# A minibinder against Paenibacillus dihydrofolate reductase

This site on dihydrofolate reductase from Paenibacillus poses a problem of mixed chemistry. Its mostly helical surface sets leucine, isoleucine and alanine side chains among acidic and basic ones, so a binder has to cover nonpolar groups without leaving charged groups cut off from water and short of partners.

Target sequence: MSKLSIIVATDQNGLIGNQGKLPWHIPWDLKYFKEKTLGANVIMGRTTYESIGKALPNRTNIILTSNKSFMADNCVVINNIDEVLRFAADSDKDTFIIGGSSIYEQTLALVDEMYMNIIQTVFAGDTYFPSYCAENWSTVKEQIVETTANNTSYKIKVKHLSKQTNKNMYK

The starting design is a helical minibinder of 85 residues: SSREREFRRAREAIQATGSEKNLRLYLRIFIDGMAEVDREGELPSERLREEFRRLAAEYRAIGDREPELMRRRVGEFFDALLREL

Here is the predicted structure of the unmutated complex.
């Protein structure tokens, strides 16, 4: 059964961006992202699309924006979060939410899984992954990866989380 | 079916979210989507159609003011729907 998932990289404080761009350049994390999303659907907000600058190759690119006039080459444009649900339900492919912060916030309770790479240091930036209740999520897999970028060694906690379907937070 | 998966996702989000803004969003998605199902005659029984129409009327009357009450009402309706599936 196809999945609707979040994929995200953060620092230890949940940072995901700085002035519309990633706060880091870590080739291992970029390769991980590509490997997870290749051949799938990817859904992003307009700001994330503009930061990337083009449709990601070999993936179905969907842009969620309230701007009904927005158009982008080689992309599907949708205007409502309910279109995200319908798109994911109708697709045989896995669907990944790839950012930014507002899109993560709106979709966090809707997704089946999260793929979270937590870089074990702190960067400067202005945009954060939304708070979530860890008790609603089970760890499917977790590992530490060490990698070097620009002569700096990083540890990345690579997590795969699955939503607990029987958890009742509000009665 | 794809529609059933859509409603299960919306219902789970309504149950799980701690954000009042997002709760209102997910309630709208559920109610609007189920209204479409009702208009197409796809609800399994007359009892569920009557229950949905009462739920939708309550949502229109108080949904913005009482999102936590609507969370509970949607849960009750969805449980009733599952019993008939």
């Amino acid at each position: 059964m196809s999945k609707l998932s979040i994929i995200v990289a953060t620092d230890q404080n949940g940072l995901i961006g700085n002035q519309g761009k990633l706060p880091w350049h870590i080739p291992w994390d970029l390769k991980y992202f590509k490997e997870k999303t290749l051949g799938a659907n990817v859904i992003m907000g307009r700001t994330t699309y503009e930061s990337i600058g083009k449709a990601l190759p070999n993936r179905t690119n969907i842009i969620l924006t309230s701007n009904k006039s927005f158009m982008a080459d080689n992309c599907v444009v949708i205007n409502n979060i309910d279109e995200v649900l319908r798109f994911a339900a109708d697709s045989d492919k896995d669907t990944f939410i790839i950012g930014g912060s507002s899109i993560y916030e709106q979709t966090l309770a809707l997704v089946d899984e999260m793929y979270m790479n937590i870089i074990q240091t702190v960067f400067a930036g202005d945009t954060y992954f939304p708070s979530y209740c860890a008790e609603n999520w089970s760890t499917v897999k977790e590992q530490i990866v060490e990698t070097t970028a620009n002569n700096t060694s990083y540890k990345i906690k690579v997590k795969h989380l699955s939503k607990q379907t029987n958890k009742n937070m509000y009665k | 079916s794809s529609r059933e998966r859509e409603f299960r996702r919306a219902r789970e989000a309504i149950q799980a979210t701690g954000s009042e803004k997002n709760l209102r969003l997910y309630l709208r998605i559920f109610i609007d989507g189920m209204a479409e199902v009702d208009r197409e005659g796809e609800l399994p029984s007359e009892r569920l159609r009557e229950e949905f129409r009462r739920l939708a009327a309550e949502y229109r009357a108080i949904g913005d003011r009482e999102p936590e009450l609507m969370r509970r009402r949607v849960g009750e309706f969805f449980d009733a729907l599952l019993r008939e599936l």

Every structure and every effect on binding described here is computed by a model, not measured. Each design is made from the current lead and compared with it, beginning with the starting design.

## Helix 1 and the turn into helix 2

The first design carries Ala13Met, in the binder's helix 1. The starting design has no reliable placement on the target, so no contacts can be assigned to Ala13 or its other residues. As long as Ala13Met is included, the binder is predicted to underperform the current lead. It also lacks a reliable placement, leaving the effect of the longer side chain unexplained.

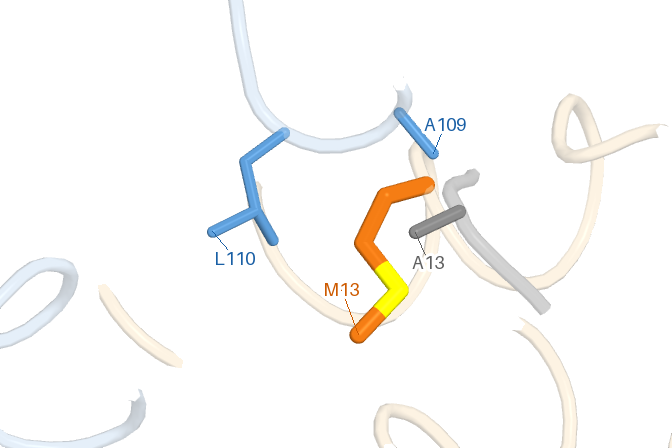
Ala13Met is shown with target Ala109 and Leu110, with the old side chain in gray, the new one in orange and target residues in blue. In every panel, a dashed line is a polar contact in that particular model; the text counts only contacts that most of the models share.

Thr17Met replaces a small polar residue in the loop after helix 1 with a flexible nonpolar one. The bottom line is poorer predicted binding. The binder's position remains uncertain, so contacts offer no reason.

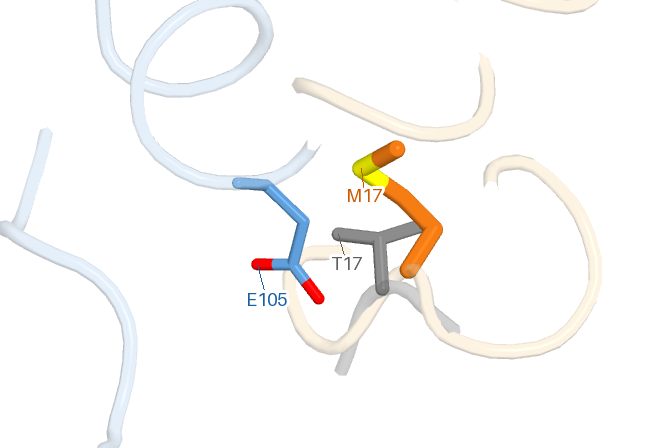
Thr17Met is shown with target Glu105, the old binder laid onto the new pose.

Arg5Ser removes a long, positively charged side chain from helix 1. Relative to the current lead, it makes the modelled interaction weaker, again without a dependable pose. Serine favors helices less than arginine does, which might contribute.

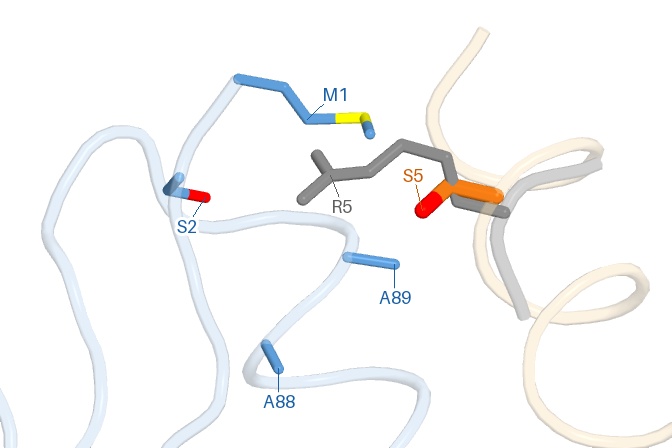
Arg5Ser is shown with target Met1, Ser2, Ala88 and Ala89.

Asn22Thr exchanges an amide in helix 2 for a branched side chain bearing a hydroxyl. In summary, it is a predicted setback. No trustworthy interface emerges to explain why.

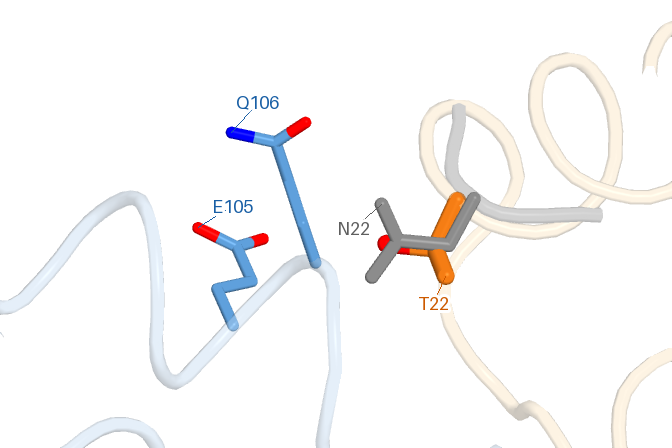
Asn22Thr is shown with target Glu105 and Gln106.

Arg9Lys keeps a positive charge in helix 1 but trades the broad guanidinium group for an amine. On a quick pass, it seems to hurt computed binding. The placement is still unresolved, as is the cause, and the starting design remains the current lead.

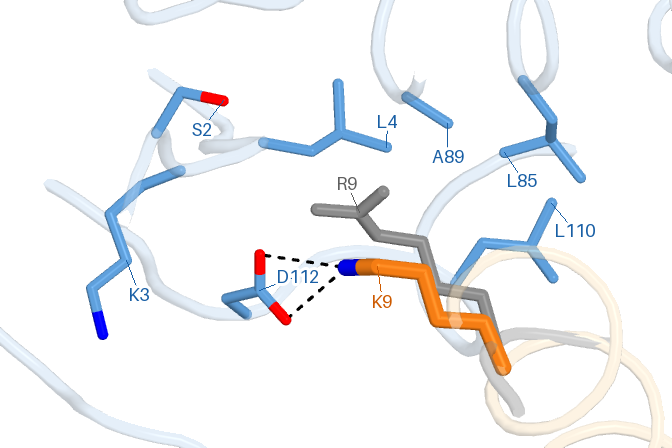
Arg9Lys is shown with target residues including Leu4, Leu85, Leu110 and Asp112.

Glu6Phe replaces an acid in helix 1, with no assignable partners, by an aromatic ring. As long as it is included, the binder is expected to outbind the current lead by a wide margin. The complex now has a well-defined pose, with binder Phe6 resting against target Asp82, Leu85 and Arg86. The ring probably covers the leucine and the hydrocarbon portions of its charged neighbors, where glutamate would be costly to bury. This design becomes the current lead.

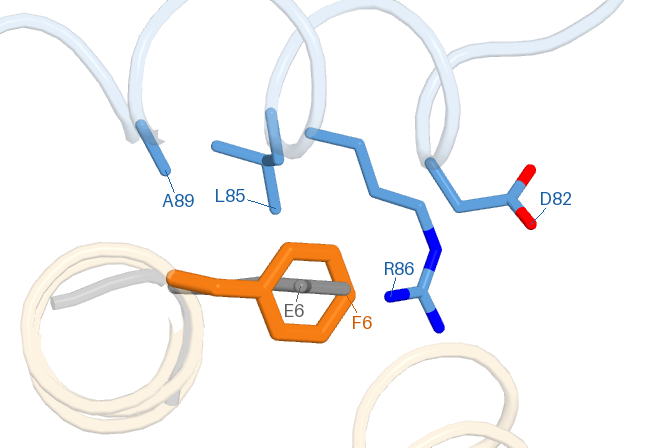
Glu6Phe is shown with target Asp82, Leu85, Arg86 and Ala89.

Ala13Ser adds a hydroxyl to a binder residue that now sits against target Ala109 and Leu110. The bottom line is much poorer predicted binding, and the defined pose is lost. A hydroxyl probably fares badly on this nonpolar patch. Methionine also did worse here, though in the starting design, which suggests a need for something both small and nonpolar.

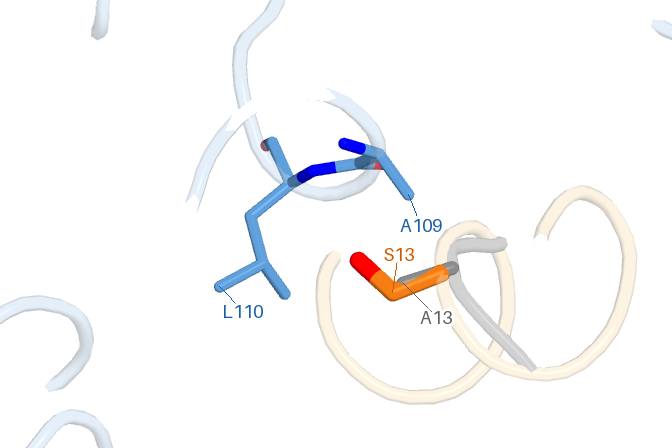
Ala13Ser is shown with target Ala109 and Leu110, the variant laid onto the earlier design's pose.

Ser2Asn alters the beginning of helix 1, where binder Ser2 touches target Ala89 and Asp90 and hydrogen bonds to the latter. Relative to the current lead, the predicted interaction is far weaker. Asn2 retains only the Ala89 contact, while binder Arg5 gains a hydrogen bond to target Ser2. The short serine hydroxyl seems to meet Asp90 in a way the longer amide cannot.

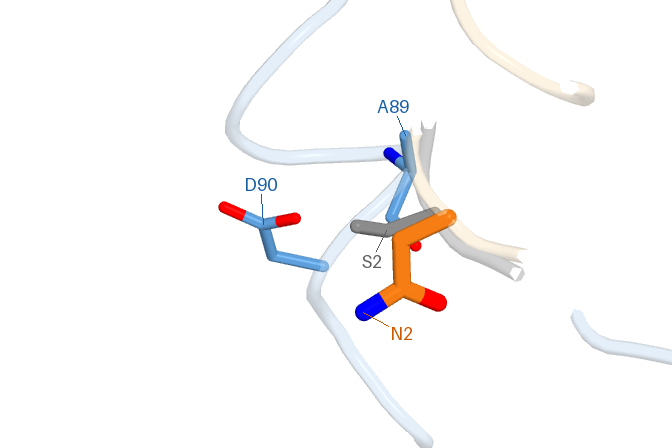
Ser2Asn is shown with target Ala89 and Asp90.

Asn22Met changes a helix 2 residue that hydrogen bonds to both the backbone and the side chain of target Glu105. This amounts to a large computed setback. Met22 lies against target Gln106 and makes neither bond. Together with the earlier threonine result, this suggests that the amide's particular reach and bonding geometry matter.

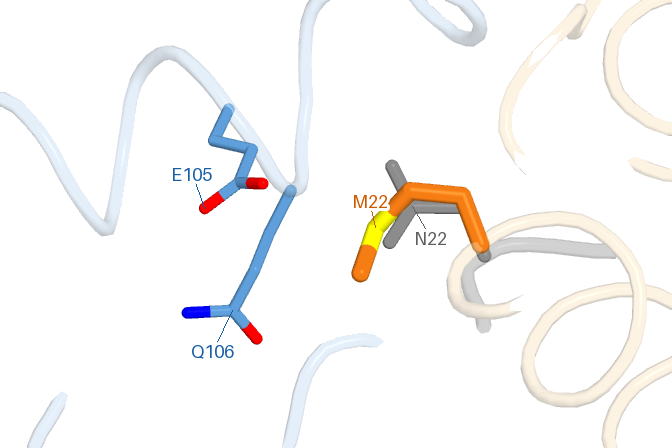
Asn22Met is shown with target Glu105 and Gln106.

## The target's C-terminal end

Asp79Arg reverses a charge in binder helix 4, where the aspartate has no consistent target partner. At a glance, it seems to help predicted binding. Arg79 reaches target Lys171, and binder Gln15 gains a contact with target Met169. Arginine and lysine are both positive, so the benefit more plausibly comes from added reach and packing than from attraction between those side chains. The current lead is now Glu6Phe/Asp79Arg.

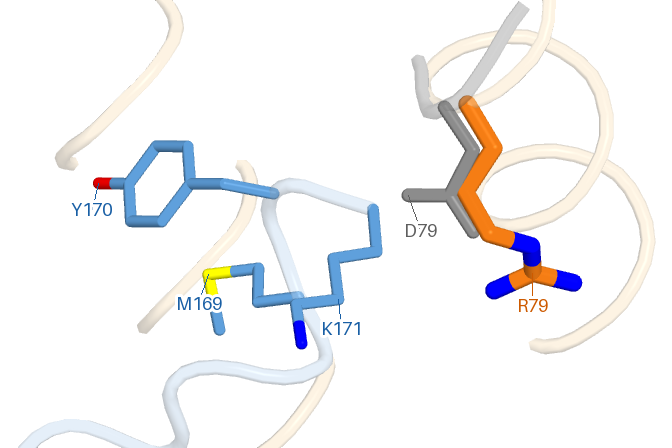
Asp79Arg is shown with target Met169, Tyr170 and Lys171.

Gln15His puts an imidazole ring in place of the helix 1 glutamine that leans on target Met169. With this change included, the binder is predicted to track the current lead closely. His15 makes no persistent contact, suggesting that the glutamine's contact contributes little. The change is not carried forward.

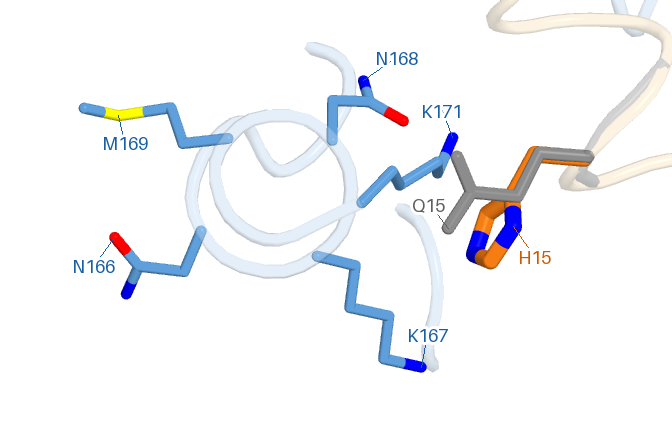
Gln15His is shown with target Asn166, Lys167, Asn168, Met169 and Lys171.

## The edges of the interface and the patch around target Leu85

Ser19Asp introduces a negative charge in the binder loop, where serine only grazes target Glu105. The bottom line is far poorer modelled binding. Asp19 has no stable partner, and helix 2 is affected too: binder Arg28 loses its salt bridge to target Asp82, and binder Asp32 no longer lies near that like charge. Repulsion from Glu105 may shift the binder enough to disturb these distant contacts.

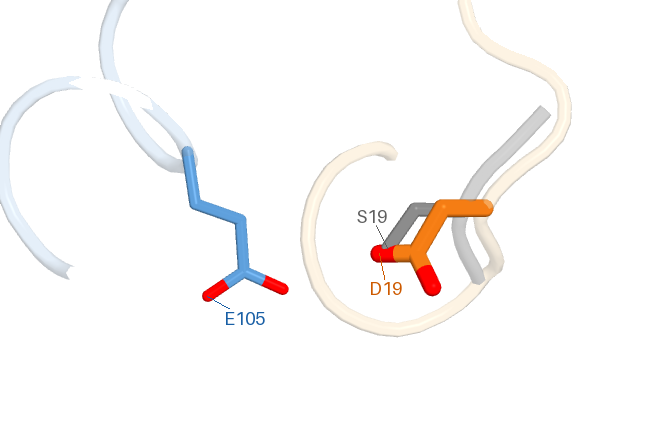
Ser19Asp is shown with target Glu105.

Phe6Glu puts glutamate back in helix 1, where the ring of the current lead lies on target Leu85 and Arg86. Relative to that lead, it makes the predicted interaction far weaker, and the binder can no longer be placed reliably. Even with binder Arg79 present, the interface appears to depend on nonpolar cover at this spot.

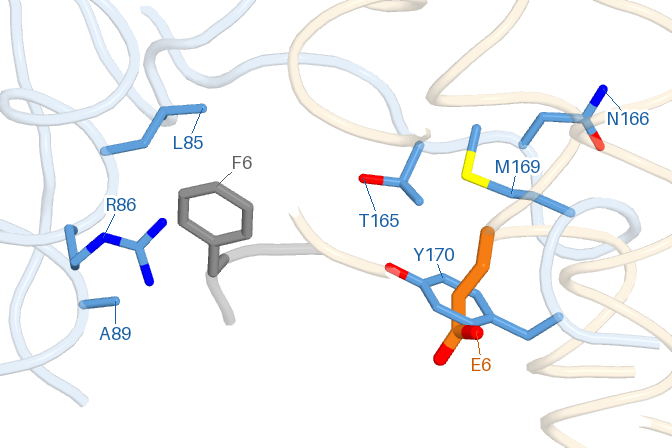
Phe6Glu is shown with target residues including Leu85, Arg86 and Ala89, the variant laid onto the earlier design's pose.

Phe78Tyr adds a hydroxyl to a helix 4 ring that lightly brushes target Tyr170. In summary, it is a computed setback. Tyr78 holds no regular contact with the target, and binder Arg28 and Asp32 again lose their interactions with target Asp82. The hydroxyl may alter how the binder's helices sit, but the local contacts do not establish a cause.

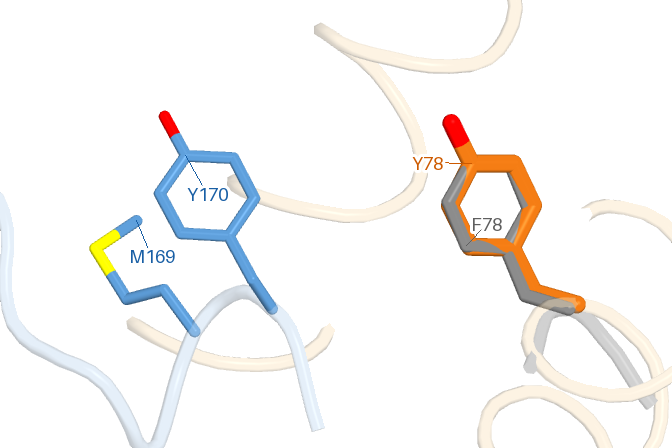
Phe78Tyr is shown with target Met169 and Tyr170.

Ala10Leu enlarges a helix 1 side chain that only just reaches target Leu85 and Leu110. On a quick pass, it seems to hurt predicted binding badly, and the pose becomes uncertain. Leucine matches these neighbors chemically, so size is the likelier problem. A light contact need not mean that there is room to fill.

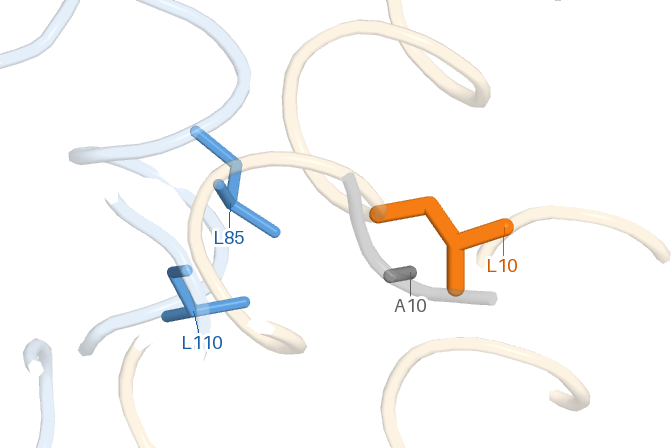
Ala10Leu is shown with target Leu85 and Leu110, the variant laid onto the earlier design's pose.

Phe6Asn substitutes a small, neutral amide for the helix 1 ring that covers target Leu85 and Arg86. As long as it is included, the binder is expected to fall far short of the current lead. Asn6 touches Leu85 and hydrogen bonds to its backbone, but does not reach Arg86. Its neighbors rearrange: binder Arg9 leaves target Leu85, binder Arg5 gives up target Ala89 for a hydrogen bond to the backbone of target Ser2, and binder Ser2 settles against target Ala89. Since both asparagine and glutamate do poorly here, phenylalanine probably helps through its broad nonpolar surface and not merely through its lack of charge.

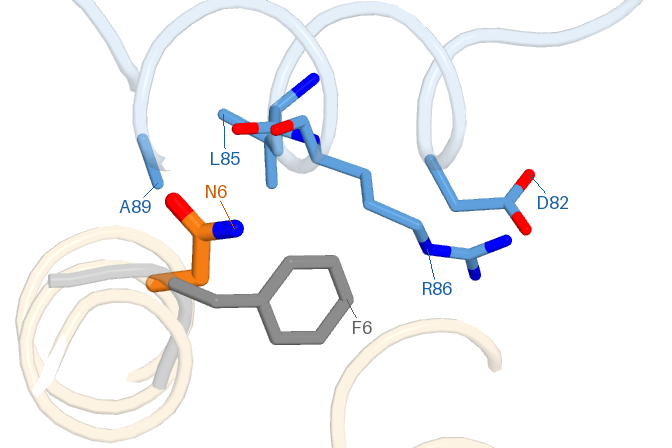
Phe6Asn is shown with target Asp82, Leu85, Arg86 and Ala89.

## The surfaces at target Met169 and Leu110

Arg11Phe replaces a charged helix 1 side chain, which lies along target Met169, with an aromatic ring. The bottom line is improved predicted binding. Phe11 meets both Met169 and Tyr170 of the target. Binder Glu12 also gains contact with Tyr170, while binder Ser2 and Arg79 form hydrogen bonds to the backbones of target Ala89 and Met169, respectively. The ring probably gives the methionine and tyrosine a better nonpolar surface to rest on, which may steady the target's tail. The current lead becomes Glu6Phe/Arg11Phe/Asp79Arg.

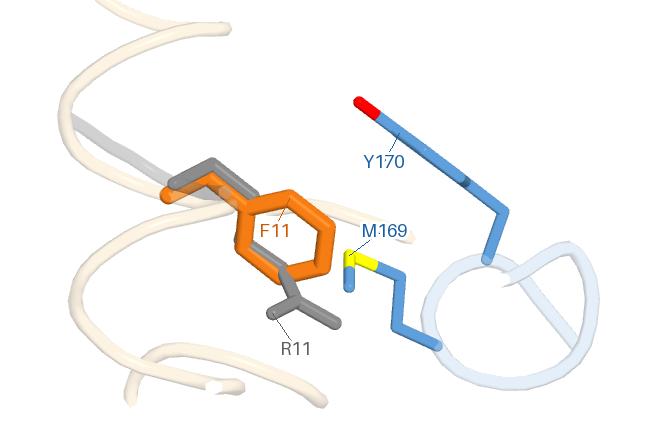
Arg11Phe is shown with target Met169 and Tyr170.

Tyr26Val puts a short, branched side chain in helix 2, where tyrosine covers target Ala109 and Leu110 and hydrogen bonds to the backbone of target Gln106. Relative to the current lead, the modelled interaction is far weaker, and no dependable pose remains. Valine has neither the ring's reach nor its hydroxyl, and either loss could be responsible.

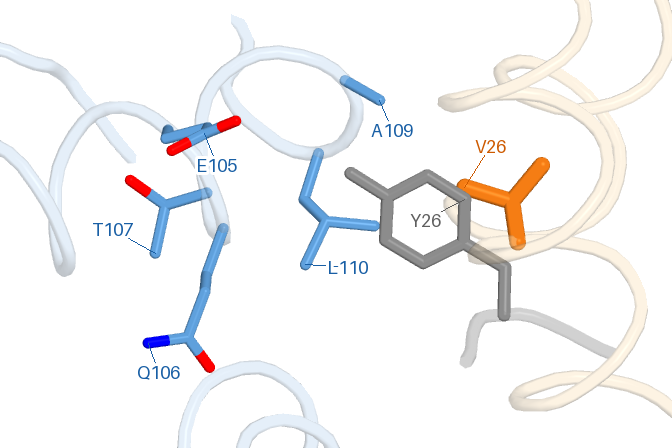
Tyr26Val is shown with target Glu105, Gln106, Thr107, Ala109 and Leu110.

## The whole interface

The best design overall is Glu6Phe/Arg11Phe/Asp79Arg. It is predicted to bind far better than the starting design, and its interface is modelled with confidence.

Its sequence: SSRERFFRRAFEAIQATGSEKNLRLYLRIFIDGMAEVDREGELPSERLREEFRRLAAEYRAIGDREPELMRRRVGEFFRALLREL

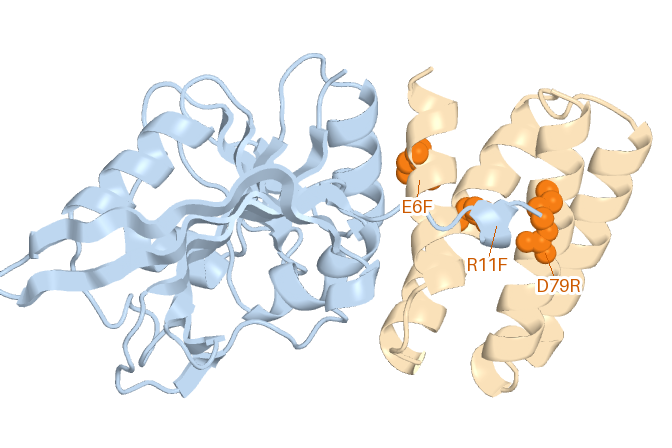
The whole complex is shown with the target in pale blue, the binder in pale orange and the side chains of Glu6Phe/Arg11Phe/Asp79Arg as orange spheres.

The predictions favor a binder that presents aromatic rings and small nonpolar side chains from helices 1 and 2. Binder Phe6 covers target Leu85 and Arg86, while binder Tyr26 lies over target Ala109 and Leu110 and bonds to the nearby backbone. Alanine is preferred at binder positions 10 and 13. Toward the target's tail, from Met169 to Lys171, the predictions favor phenylalanine at binder position 11 and arginine at 79, while position 15 accepts glutamine or histidine.

Around this packing, short polar side chains are favored: binder Ser2 for target Asp90, and binder Asn22 for target Glu105. The modelled interface also has salt bridges from binder Arg9, Glu12, Arg28 and Glu36 to target Asp112, Lys163, Asp82 and Arg86, respectively, though their separate worth is not established. Results in the starting design support keeping binder Arg5, Arg9 and Thr17.

On the binder, the predictions argue against a polar residue at 6, extra bulk at 10, either bulk or a hydroxyl at 13, an acid at 19, a short side chain at 26 and an added hydroxyl at 78, as well as changes that give up the hydrogen bonds at 2 and 22.